The target is an inhibitor I9 domain-containing protein from Bacteroidales.

Target sequence: MDKISFELQREMNSRPFGEFDVIITLMEGVNADSLNLKSYRVLMSNILAARLTAKEVQALAQNEGVEAIEPDAQVGIL

Starting nanobody, numbered sequentially along the chain: EVQLLESGGGEVQPGGSLRLSCAASGFTISEGLMSWYRQAPGKQREWVSVILASGRTYYAESVKGRFTISRDNAKNTLYLQMSSLRAEDTAVYYCAKIVDRGDYVITYWGQGTLVTVKP

Predicted structure:
Amino acid sequence: MDKISFELQREMNSRPFGEFDVIITLMEGVNADSLNLKSYRVLMSNILAARLTAKEVQALAQNEGVEAIEPDAQVGIL
Amino acid sequence: EVQLLESGGGEVQPGGSLRLSCAASGFTISEGLMSWYRQAPGKQREWVSVILASGRTYYAESVKGRFTISRDNAKNTLYLQMSSLRAEDTAVYYCAKIVDRGDYVITYWGQGTLVTVKP
Repeated sequence: MDKISFELQREMNSRPFGEFDVIITLMEGVNADSLNLKSYRVLMSNILAARLTAKEVQALAQNEGVEAIEPDAQVGIL
Repeated sequence: EVQLLESGGGEVQPGGSLRLSCAASGFTISEGLMSWYRQAPGKQREWVSVILASGRTYYAESVKGRFTISRDNAKNTLYLQMSSLRAEDTAVYYCAKIVDRGDYVITYWGQGTLVTVKP
């Protein structure tokens, strides 16, 4: 299972130096502080939102505590 | 106006099943995060399950394999199918809409529906 959603991968490919609003889903029992994110919002106990560079998204995909990363479609629409 | 109306609660024996419904109005349930929480008497409200706009679902470990969250976009209704119920599942179950504003998070709650699993 690919941790980075197809849609997010397409966005990062088209803007390799951009920033992306993402939803990050954690494996059970993983503490968000262990991810070393500069800032994030807690949507619920195991689901976070953050604005990340493509490099940061790639690094999170390598973290065993991260289950999935996908676009946060709510941000910027309102 | 955002409204969430839960139904389907009741009494059930251990090992039994129930399906909870949450009728949503004032927004489209497929466009954001919808979640179930529960609160047992004298305890803090705890997360149960979530379905994301993408359709991905996640569960608290205590309910994995027993509960299934789903939605019917035509009816704008969220569901929680509960099976293999246990006494510790006794709680008021709440439907929640989670809104990410980019700077902060807002949660809208329904009034809840009581599930009682007999000891």

All structures and binding changes here are computed predictions, not laboratory measurements.

Step 1 puts isoleucine in place of Val99 and arginine in place of Tyr104, both in the binder's CDR3. Predicted binding is about the same. Residue 99 only grazes target Gln74 either way. Tyr104 brushes target Arg41, while the arginine finds no lasting partner, so little seems to be at stake at either position. The starting sequence remains the working design.

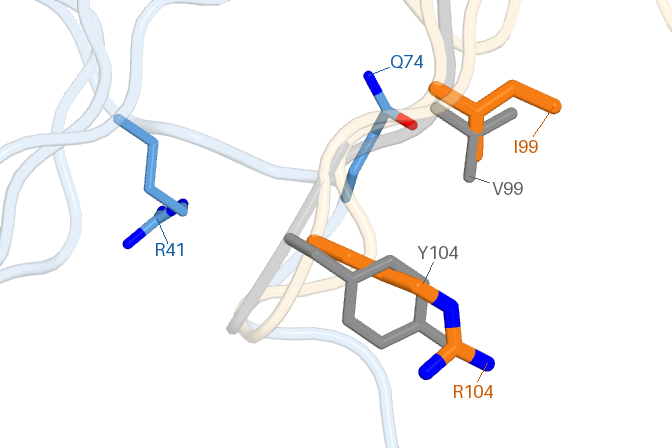
Isoleucine in place of Val99 and arginine in place of Tyr104, with old side chains gray, new ones orange, and target Arg41 and Gln74 blue. Dashes in these pictures mark polar contacts in a single prediction; only those that persist from model to model count as bonds in the text.

Step 2 tries threonine in place of Ile98 in CDR3, which is expected to neither help nor hurt. Threonine keeps the contact with target Leu43 and the backbone hydrogen bond to Gln74, but lets go of Met44. Binder Ser35 now meets that methionine, and Val50 reaches target Ile47, which may compensate. Ile98 stays.

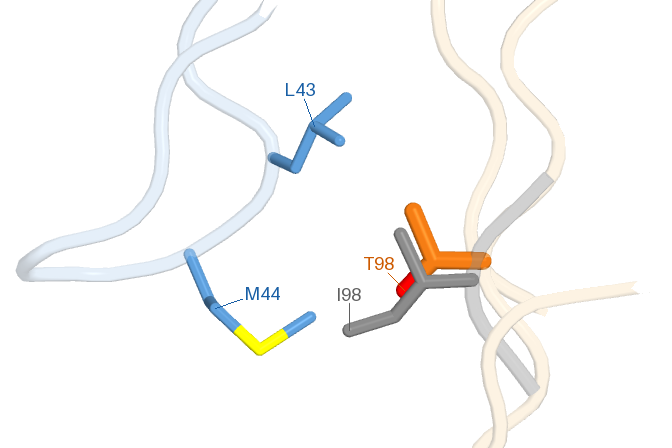
Threonine in place of Ile98, with target Leu43 and Met44.

Step 3 combines aspartate in place of Leu52 in CDR2 with threonine in place of Asp100 in CDR3. The pair is predicted to impair binding severely. Beforehand, Leu52 rests against target Glu70 and Asp100 forms a salt bridge with target Arg41. The variant cannot be placed reliably on the target, so its contacts are unknown. Repulsion between the new aspartate and Glu70 is plausible, but this step cannot separate the replacements. Neither is kept.

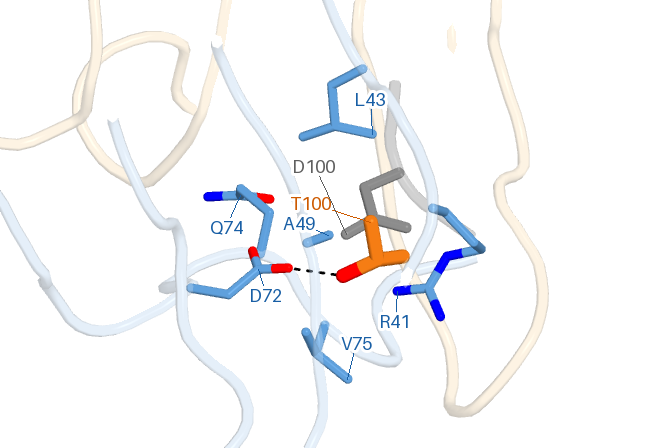
Threonine in place of Asp100, with target Arg41, Leu43, Asp72 and Gln74.

Step 4 places tyrosine in place of Val99 in CDR3 and leaves predicted binding essentially unchanged. The ring skims target Gln74 just as valine does, so the added bulk appears to go unused. Binder Val50 gains a contact with target Ile47, while Asp100 loses its backbone hydrogen bond to target Gln74. Val99 stays.

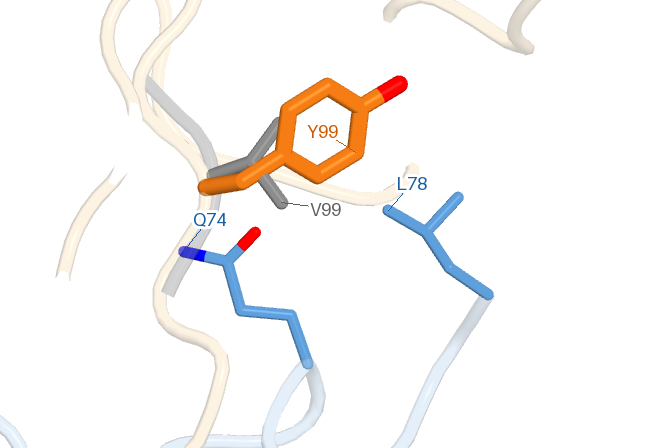
Tyrosine in place of Val99, with target Gln74 and Leu78.

Step 5 introduces proline in place of Glu31 in CDR1 and isoleucine in place of Val105 in CDR3. Together they are predicted to improve binding. Where the glutamate hardly reaches target Gln74, proline lies against Ala73, Gln74 and Ile77. Isoleucine, one carbon larger than valine, keeps target Leu43 and adds Arg41. In CDR2, Ser54 also gains a backbone hydrogen bond to target Glu70. Both replacements add nonpolar contact, so either could be responsible, and both enter the working design.

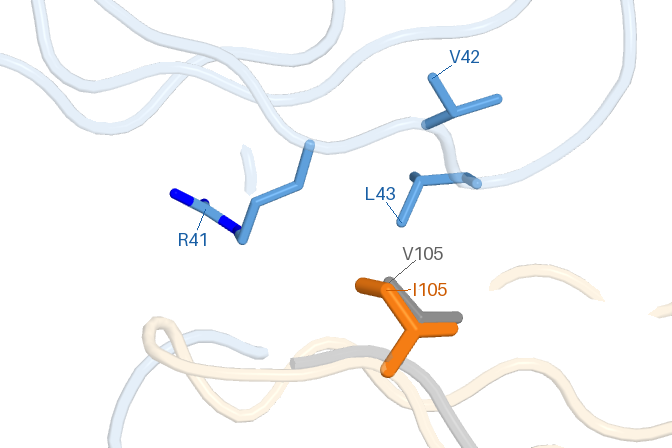
Isoleucine in place of Val105, with target Arg41, Val42 and Leu43.

Step 6, asparagine in place of Ile98 in CDR3, gives a predicted loss. Isoleucine covers target Leu43 and Met44 and makes a backbone hydrogen bond to Gln74. Asparagine scarcely reaches the first two and loses the bond. Its polar amide probably suits this greasy patch less well than isoleucine or the tolerated threonine, both of which are branched near the backbone and offer a methyl group. Ile98 is retained.

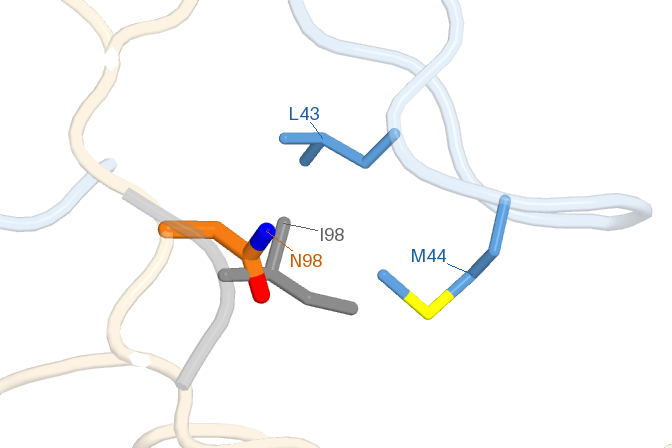
Asparagine in place of Ile98, with target Leu43 and Met44.

Step 7 tests valine in place of Tyr58 in CDR2 and serine in place of Gly102 in CDR3. Little change in binding is expected. Valine touches target Ile47, giving up tyrosine's contact with Thr25 and hydrogen bond to Glu67. Serine loses glycine's backbone hydrogen bond to target Arg41. New salt bridges from binder Arg56 to target Glu67 and Glu70 may offset these losses. The working design is unchanged.

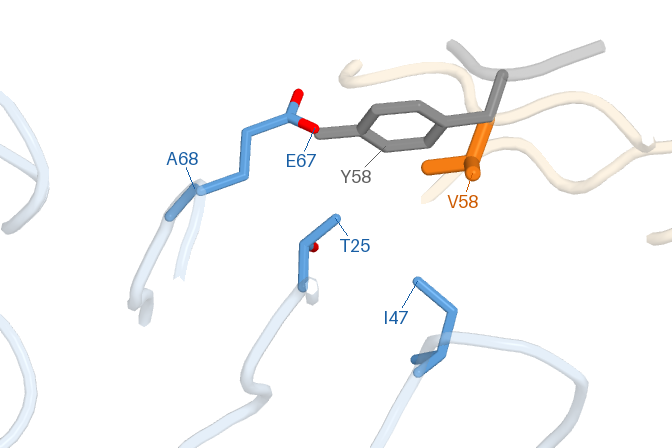
Valine in place of Tyr58, with target Thr25, Ile47, Glu67 and Ala68.

Step 8 takes threonine in place of Asp100 in CDR3 on its own, and this is expected to help. Aspartate has a salt bridge with target Arg41 but also sits close to the negative charge of target Asp72. Threonine gives up the bridge, hydrogen-bonds to Asp72 and touches target Ala49. Turning a repulsion into a hydrogen bond seems to be worth more than the lost ion pair. The result also points to Asp52 as the likely trouble in step 3, although the background differs. Thr100 is carried forward.

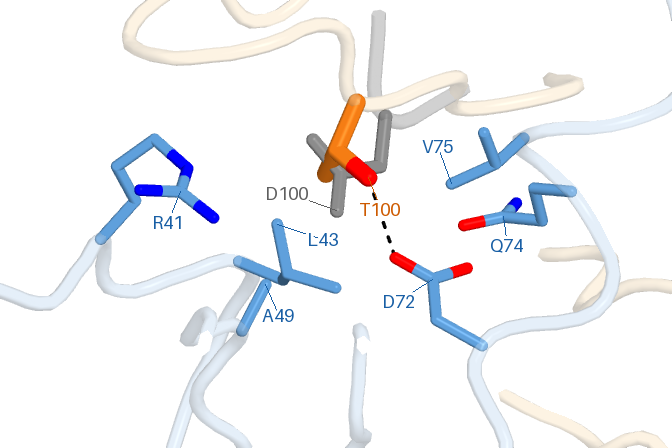
Threonine in place of Asp100, with target Arg41, Ala49, Asp72 and Gln74.

Step 9 puts serine in place of Ile29 in CDR1, and predicted binding holds about level. Neither side chain has a persistent contact with the target. Nearby, binder Val2 meets target Ile77, Phe27 meets target Val75, and Thr28 pairs its backbone with that of target Gly76, while framework Trp47 loses target Ser45. The contacts do not explain why these additions bring no gain. The replacement is set aside.

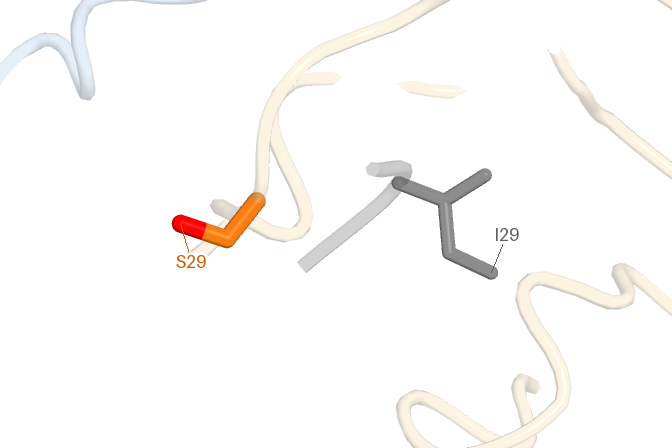
Serine in place of Ile29, with the old binder laid onto the new pose and no target residue near enough to draw.

Step 10 pairs serine in place of Ile29 with isoleucine in place of Leu33, both in CDR1. The result is a predicted gain. Ser29 still has no steady partner, but residue 33 moves from target Met44 to Ile23. The binder's Val2 and Phe27 contacts appear again, and Gly26 forms a backbone hydrogen bond with target Leu78. Since serine alone is neutral, Ile33 probably makes the difference, perhaps because its branching fits better against Ile23, though it may need Ser29 alongside. Both join the working design.

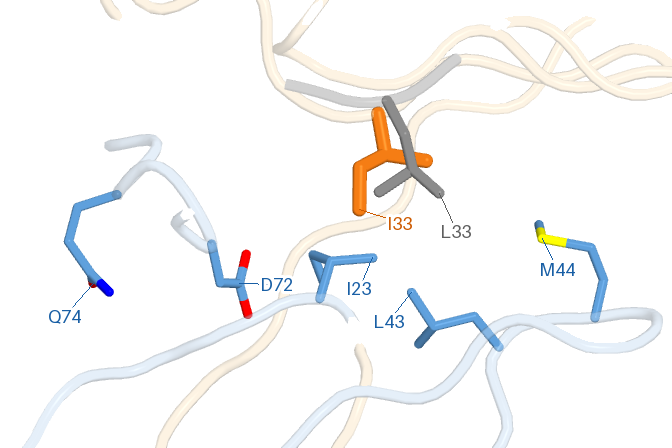
Isoleucine in place of Leu33, with target Ile23, Leu43 and Met44.

Step 11 uses aspartate in place of Thr100 and valine in place of Ile105 in CDR3, for a large predicted loss. Valine keeps the contacts with target Arg41 and Leu43. Aspartate regains the Arg41 salt bridge but again faces target Asp72 with a like charge. The binder shifts, and its Val2, Gly26 and Phe27 lose their hold on the target's C-terminal stretch, Val75 to Leu78. Given step 8, aspartate is the likelier cause. Both replacements are dropped.

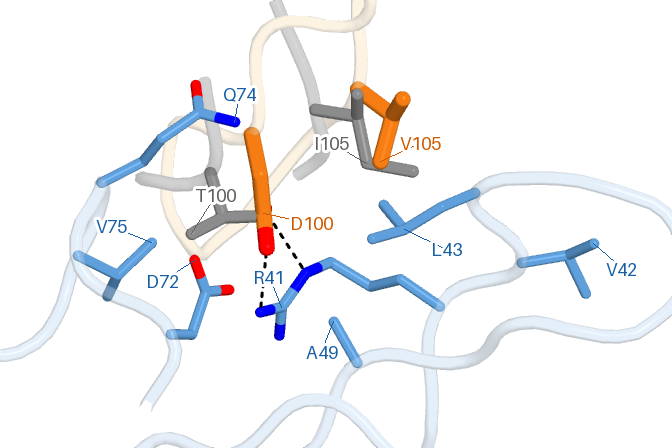
Aspartate in place of Thr100 and valine in place of Ile105, with target Arg41, Leu43, Asp72 and Gln74.

Step 12 brings serine in place of Thr28 in CDR1 and histidine in place of Thr100 in CDR3. This is expected to hurt badly. Serine preserves threonine's hydrogen bonds and packing with target Gly76. Histidine leans on target Gln74 and makes no hydrogen bond to Asp72, and binder Phe27 loses target Val75. The contacts suggest that the ring is too bulky for the site, though histidine is not tested alone. Both threonines stay.

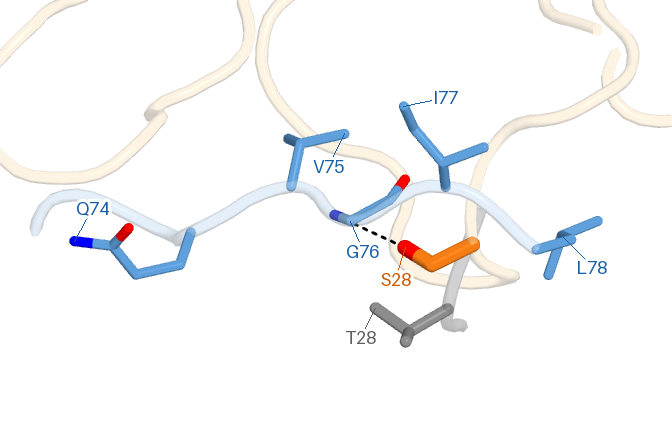
Serine in place of Thr28, with the target stretch from Gln74 to Leu78.

Step 13, arginine in place of Ser54 in CDR2, is predicted to impair binding sharply. Serine hydrogen-bonds to target Glu70 through both its side chain and its backbone. Arginine still touches Glu70 and reaches target Glu7 for a salt bridge, but both hydrogen bonds disappear. An ion pair at the end of a long, flexible side chain is apparently a poor exchange for that close grip. Ser54 remains.

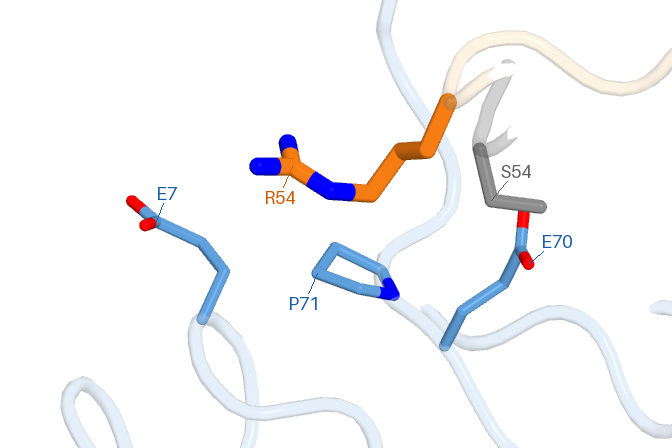
Arginine in place of Ser54, with target Glu7, Glu70 and Pro71.

Step 14 tries leucine in place of Ile98 and asparagine in place of Tyr108, both in CDR3. The predicted loss is large. Ile98 by now only brushes target Leu43 and Met44, and leucine makes firmer contact with Met44. Asparagine, however, loses tyrosine's contact with target Ile77, and the hydrogen bonds from binder Gly26 and Thr28 to the target backbone vanish. The ring may help hold the target's C-terminal stretch against CDR1, but a cost from leucine cannot be excluded. Neither is adopted.

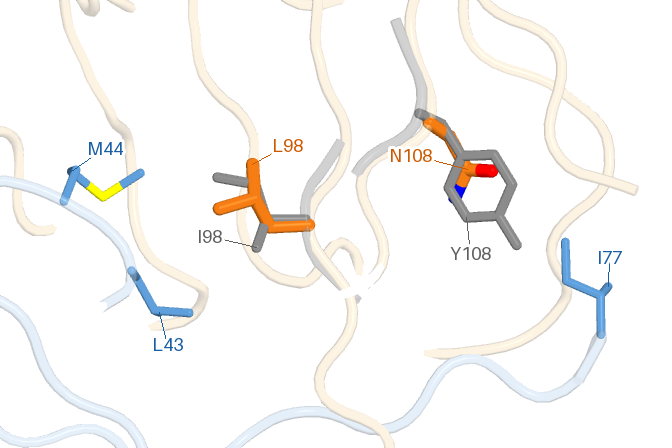
Leucine in place of Ile98 and asparagine in place of Tyr108, with target Leu43, Met44 and Ile77.

Step 15 sets leucine in place of Ile33 in CDR1 and tyrosine in place of Arg56 in CDR2, which is expected to hurt considerably. Isoleucine sits against target Ile23, whereas leucine only skims Ile23, Leu43 and Met44. Uncharged tyrosine loses arginine's salt bridge with target Glu67 and its contact with Ala68. Looser packing and lost charge pairing may both contribute. The working design stands.

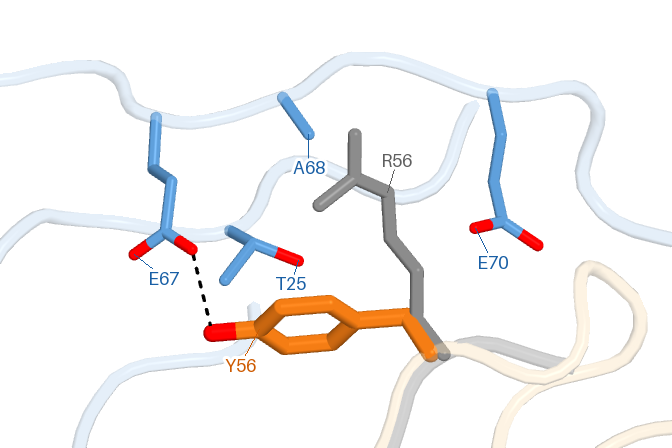
Tyrosine in place of Arg56, with target Thr25, Glu67, Ala68 and Glu70.

Step 16 combines leucine in place of Ile33 in CDR1 with aspartate in place of Thr100 in CDR3. A steep predicted loss follows. Leucine leaves target Ile23 for Leu43, Met44 and Ile47. Aspartate recovers the salt bridge with target Arg41, but a like charge replaces the hydrogen bond at Asp72. As in step 11, the binder shifts and its Val2, Gly26 and Phe27 contacts go, which suggests that the shared aspartate drives the movement. Neither replacement is kept.

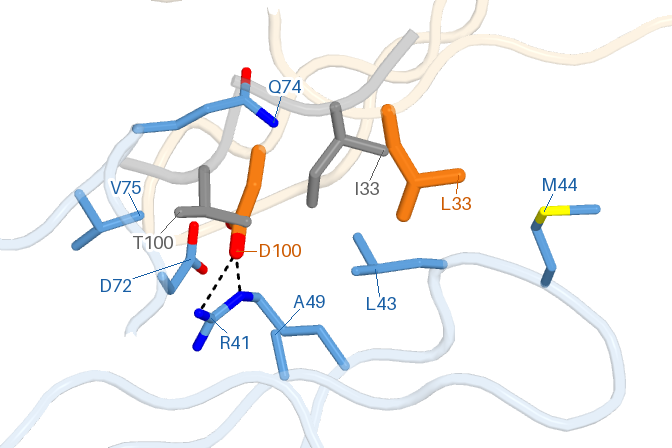
Aspartate in place of Thr100 and leucine in place of Ile33, with target Arg41, Leu43, Met44 and Asp72.

Step 17 introduces methionine in place of Thr28 in CDR1 and leucine in place of Val99 in CDR3. The pair is predicted to impair binding. Leucine rests on target Val75, as valine now does. Methionine merely grazes Val75 and loses threonine's side-chain and backbone hydrogen bonds to target Gly76, while binder Gly26 parts from target Leu78. Because serine keeps the Gly76 bonds in step 12, the missing hydroxyl is a reasonable, though unproven, explanation. Both are discarded.

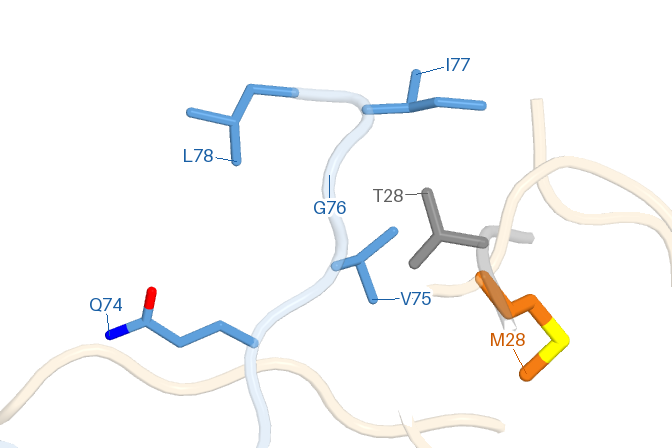
Methionine in place of Thr28, with the target stretch from Gln74 to Leu78.

Step 18 tests tryptophan in place of Gly26 in CDR1 and asparagine in place of Thr100 in CDR3. They are expected to hurt greatly. Asparagine keeps the hydrogen bond to target Asp72, though it packs less closely. Tryptophan finds no stable contact and loses glycine's backbone bond with target Leu78, and binder Val2, Phe27 and Thr28 lose contacts along the same stretch. This suggests, without isolating it, a need for glycine's small size or flexibility. The working design keeps Gly26 and Thr100.

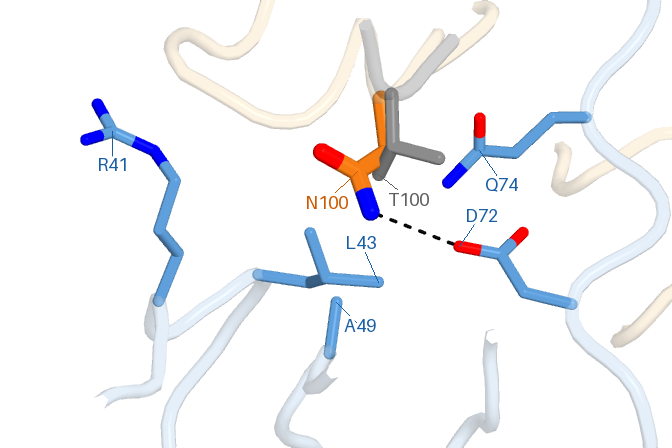
Asparagine in place of Thr100, with target Arg41, Ala49, Asp72 and Gln74.

Step 19 puts proline in place of Ala53 in CDR2, with no appreciable change in predicted binding. Alanine lightly touches target Glu70. Proline settles against target Ile23, as does neighbouring binder Leu52, while Tyr58 loses its packing against target Glu67. These changes may simply cancel, and Ala53 stays.

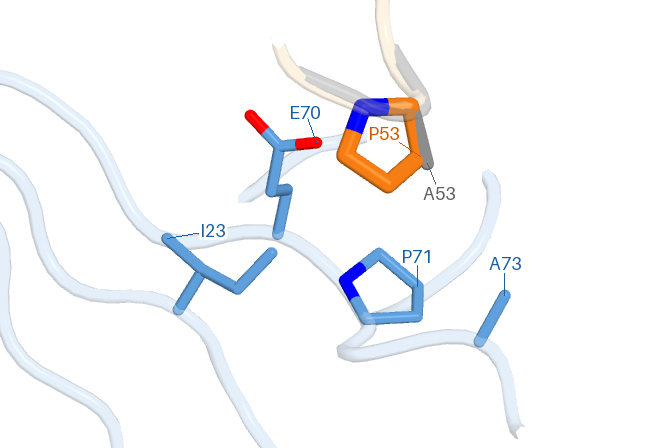
Proline in place of Ala53, with target Ile23, Glu70, Pro71 and Ala73.

The best design overall is the working design from step 10, carrying Ser29, Pro31, Ile33, Thr100 and Ile105. It is predicted to bind far better than the start, and its interface is modelled with confidence.

Final sequence: EVQLLESGGGEVQPGGSLRLSCAASGFTSSPGIMSWYRQAPGKQREWVSVILASGRTYYAESVKGRFTISRDNAKNTLYLQMSSLRAEDTAVYYCAKIVTRGDYIITYWGQGTLVTVKP

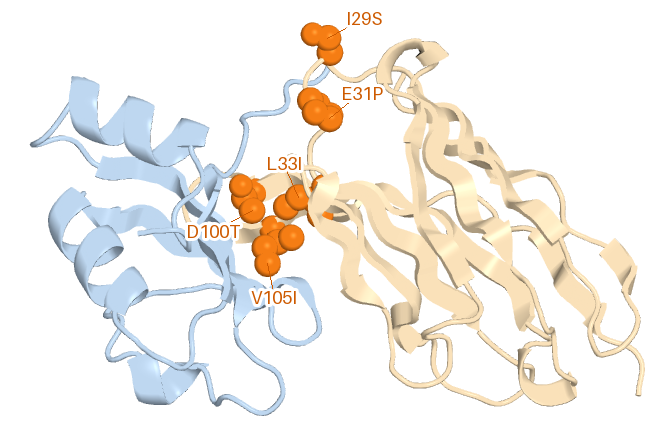
The whole final complex, with the target pale blue, the binder pale orange and the side chains that differ from the start as orange spheres.

Against this target, the predictions favor a small, neutral hydrogen-bond donor at binder position 100, where threonine meets target Asp72. In CDR2 they favor serine at 54 to grip target Glu70, flanked by nonpolar Leu52 and by Arg56, which pairs with target Glu67. The target's hydrophobic face appears to suit branched nonpolar side chains, with Ile33 on target Ile23 and Ile105 on target Leu43, while binder Trp47 and Val50 cover Met44. Pro31 and Ile105 are favored as a pair.

The favored pose also holds the target's C-terminal stretch. Binder Gly26 and the hydroxyl-bearing Thr28 hydrogen-bond to its backbone, and Val2, Phe27, Val99 and Tyr108 pack around target Val75 and Ile77. Several predicted losses disrupt this arrangement, although gaining part of it is not enough for a predicted gain.

The predictions argue most directly against aspartate at binder position 100, arginine at 54 and asparagine at 98, even though the first two make salt bridges. With less certainty, because the evidence comes from paired replacements, they also disfavor an acid at 52, bulk at 26, 28 or 100, and loss of the charge at 56 or the ring at 108.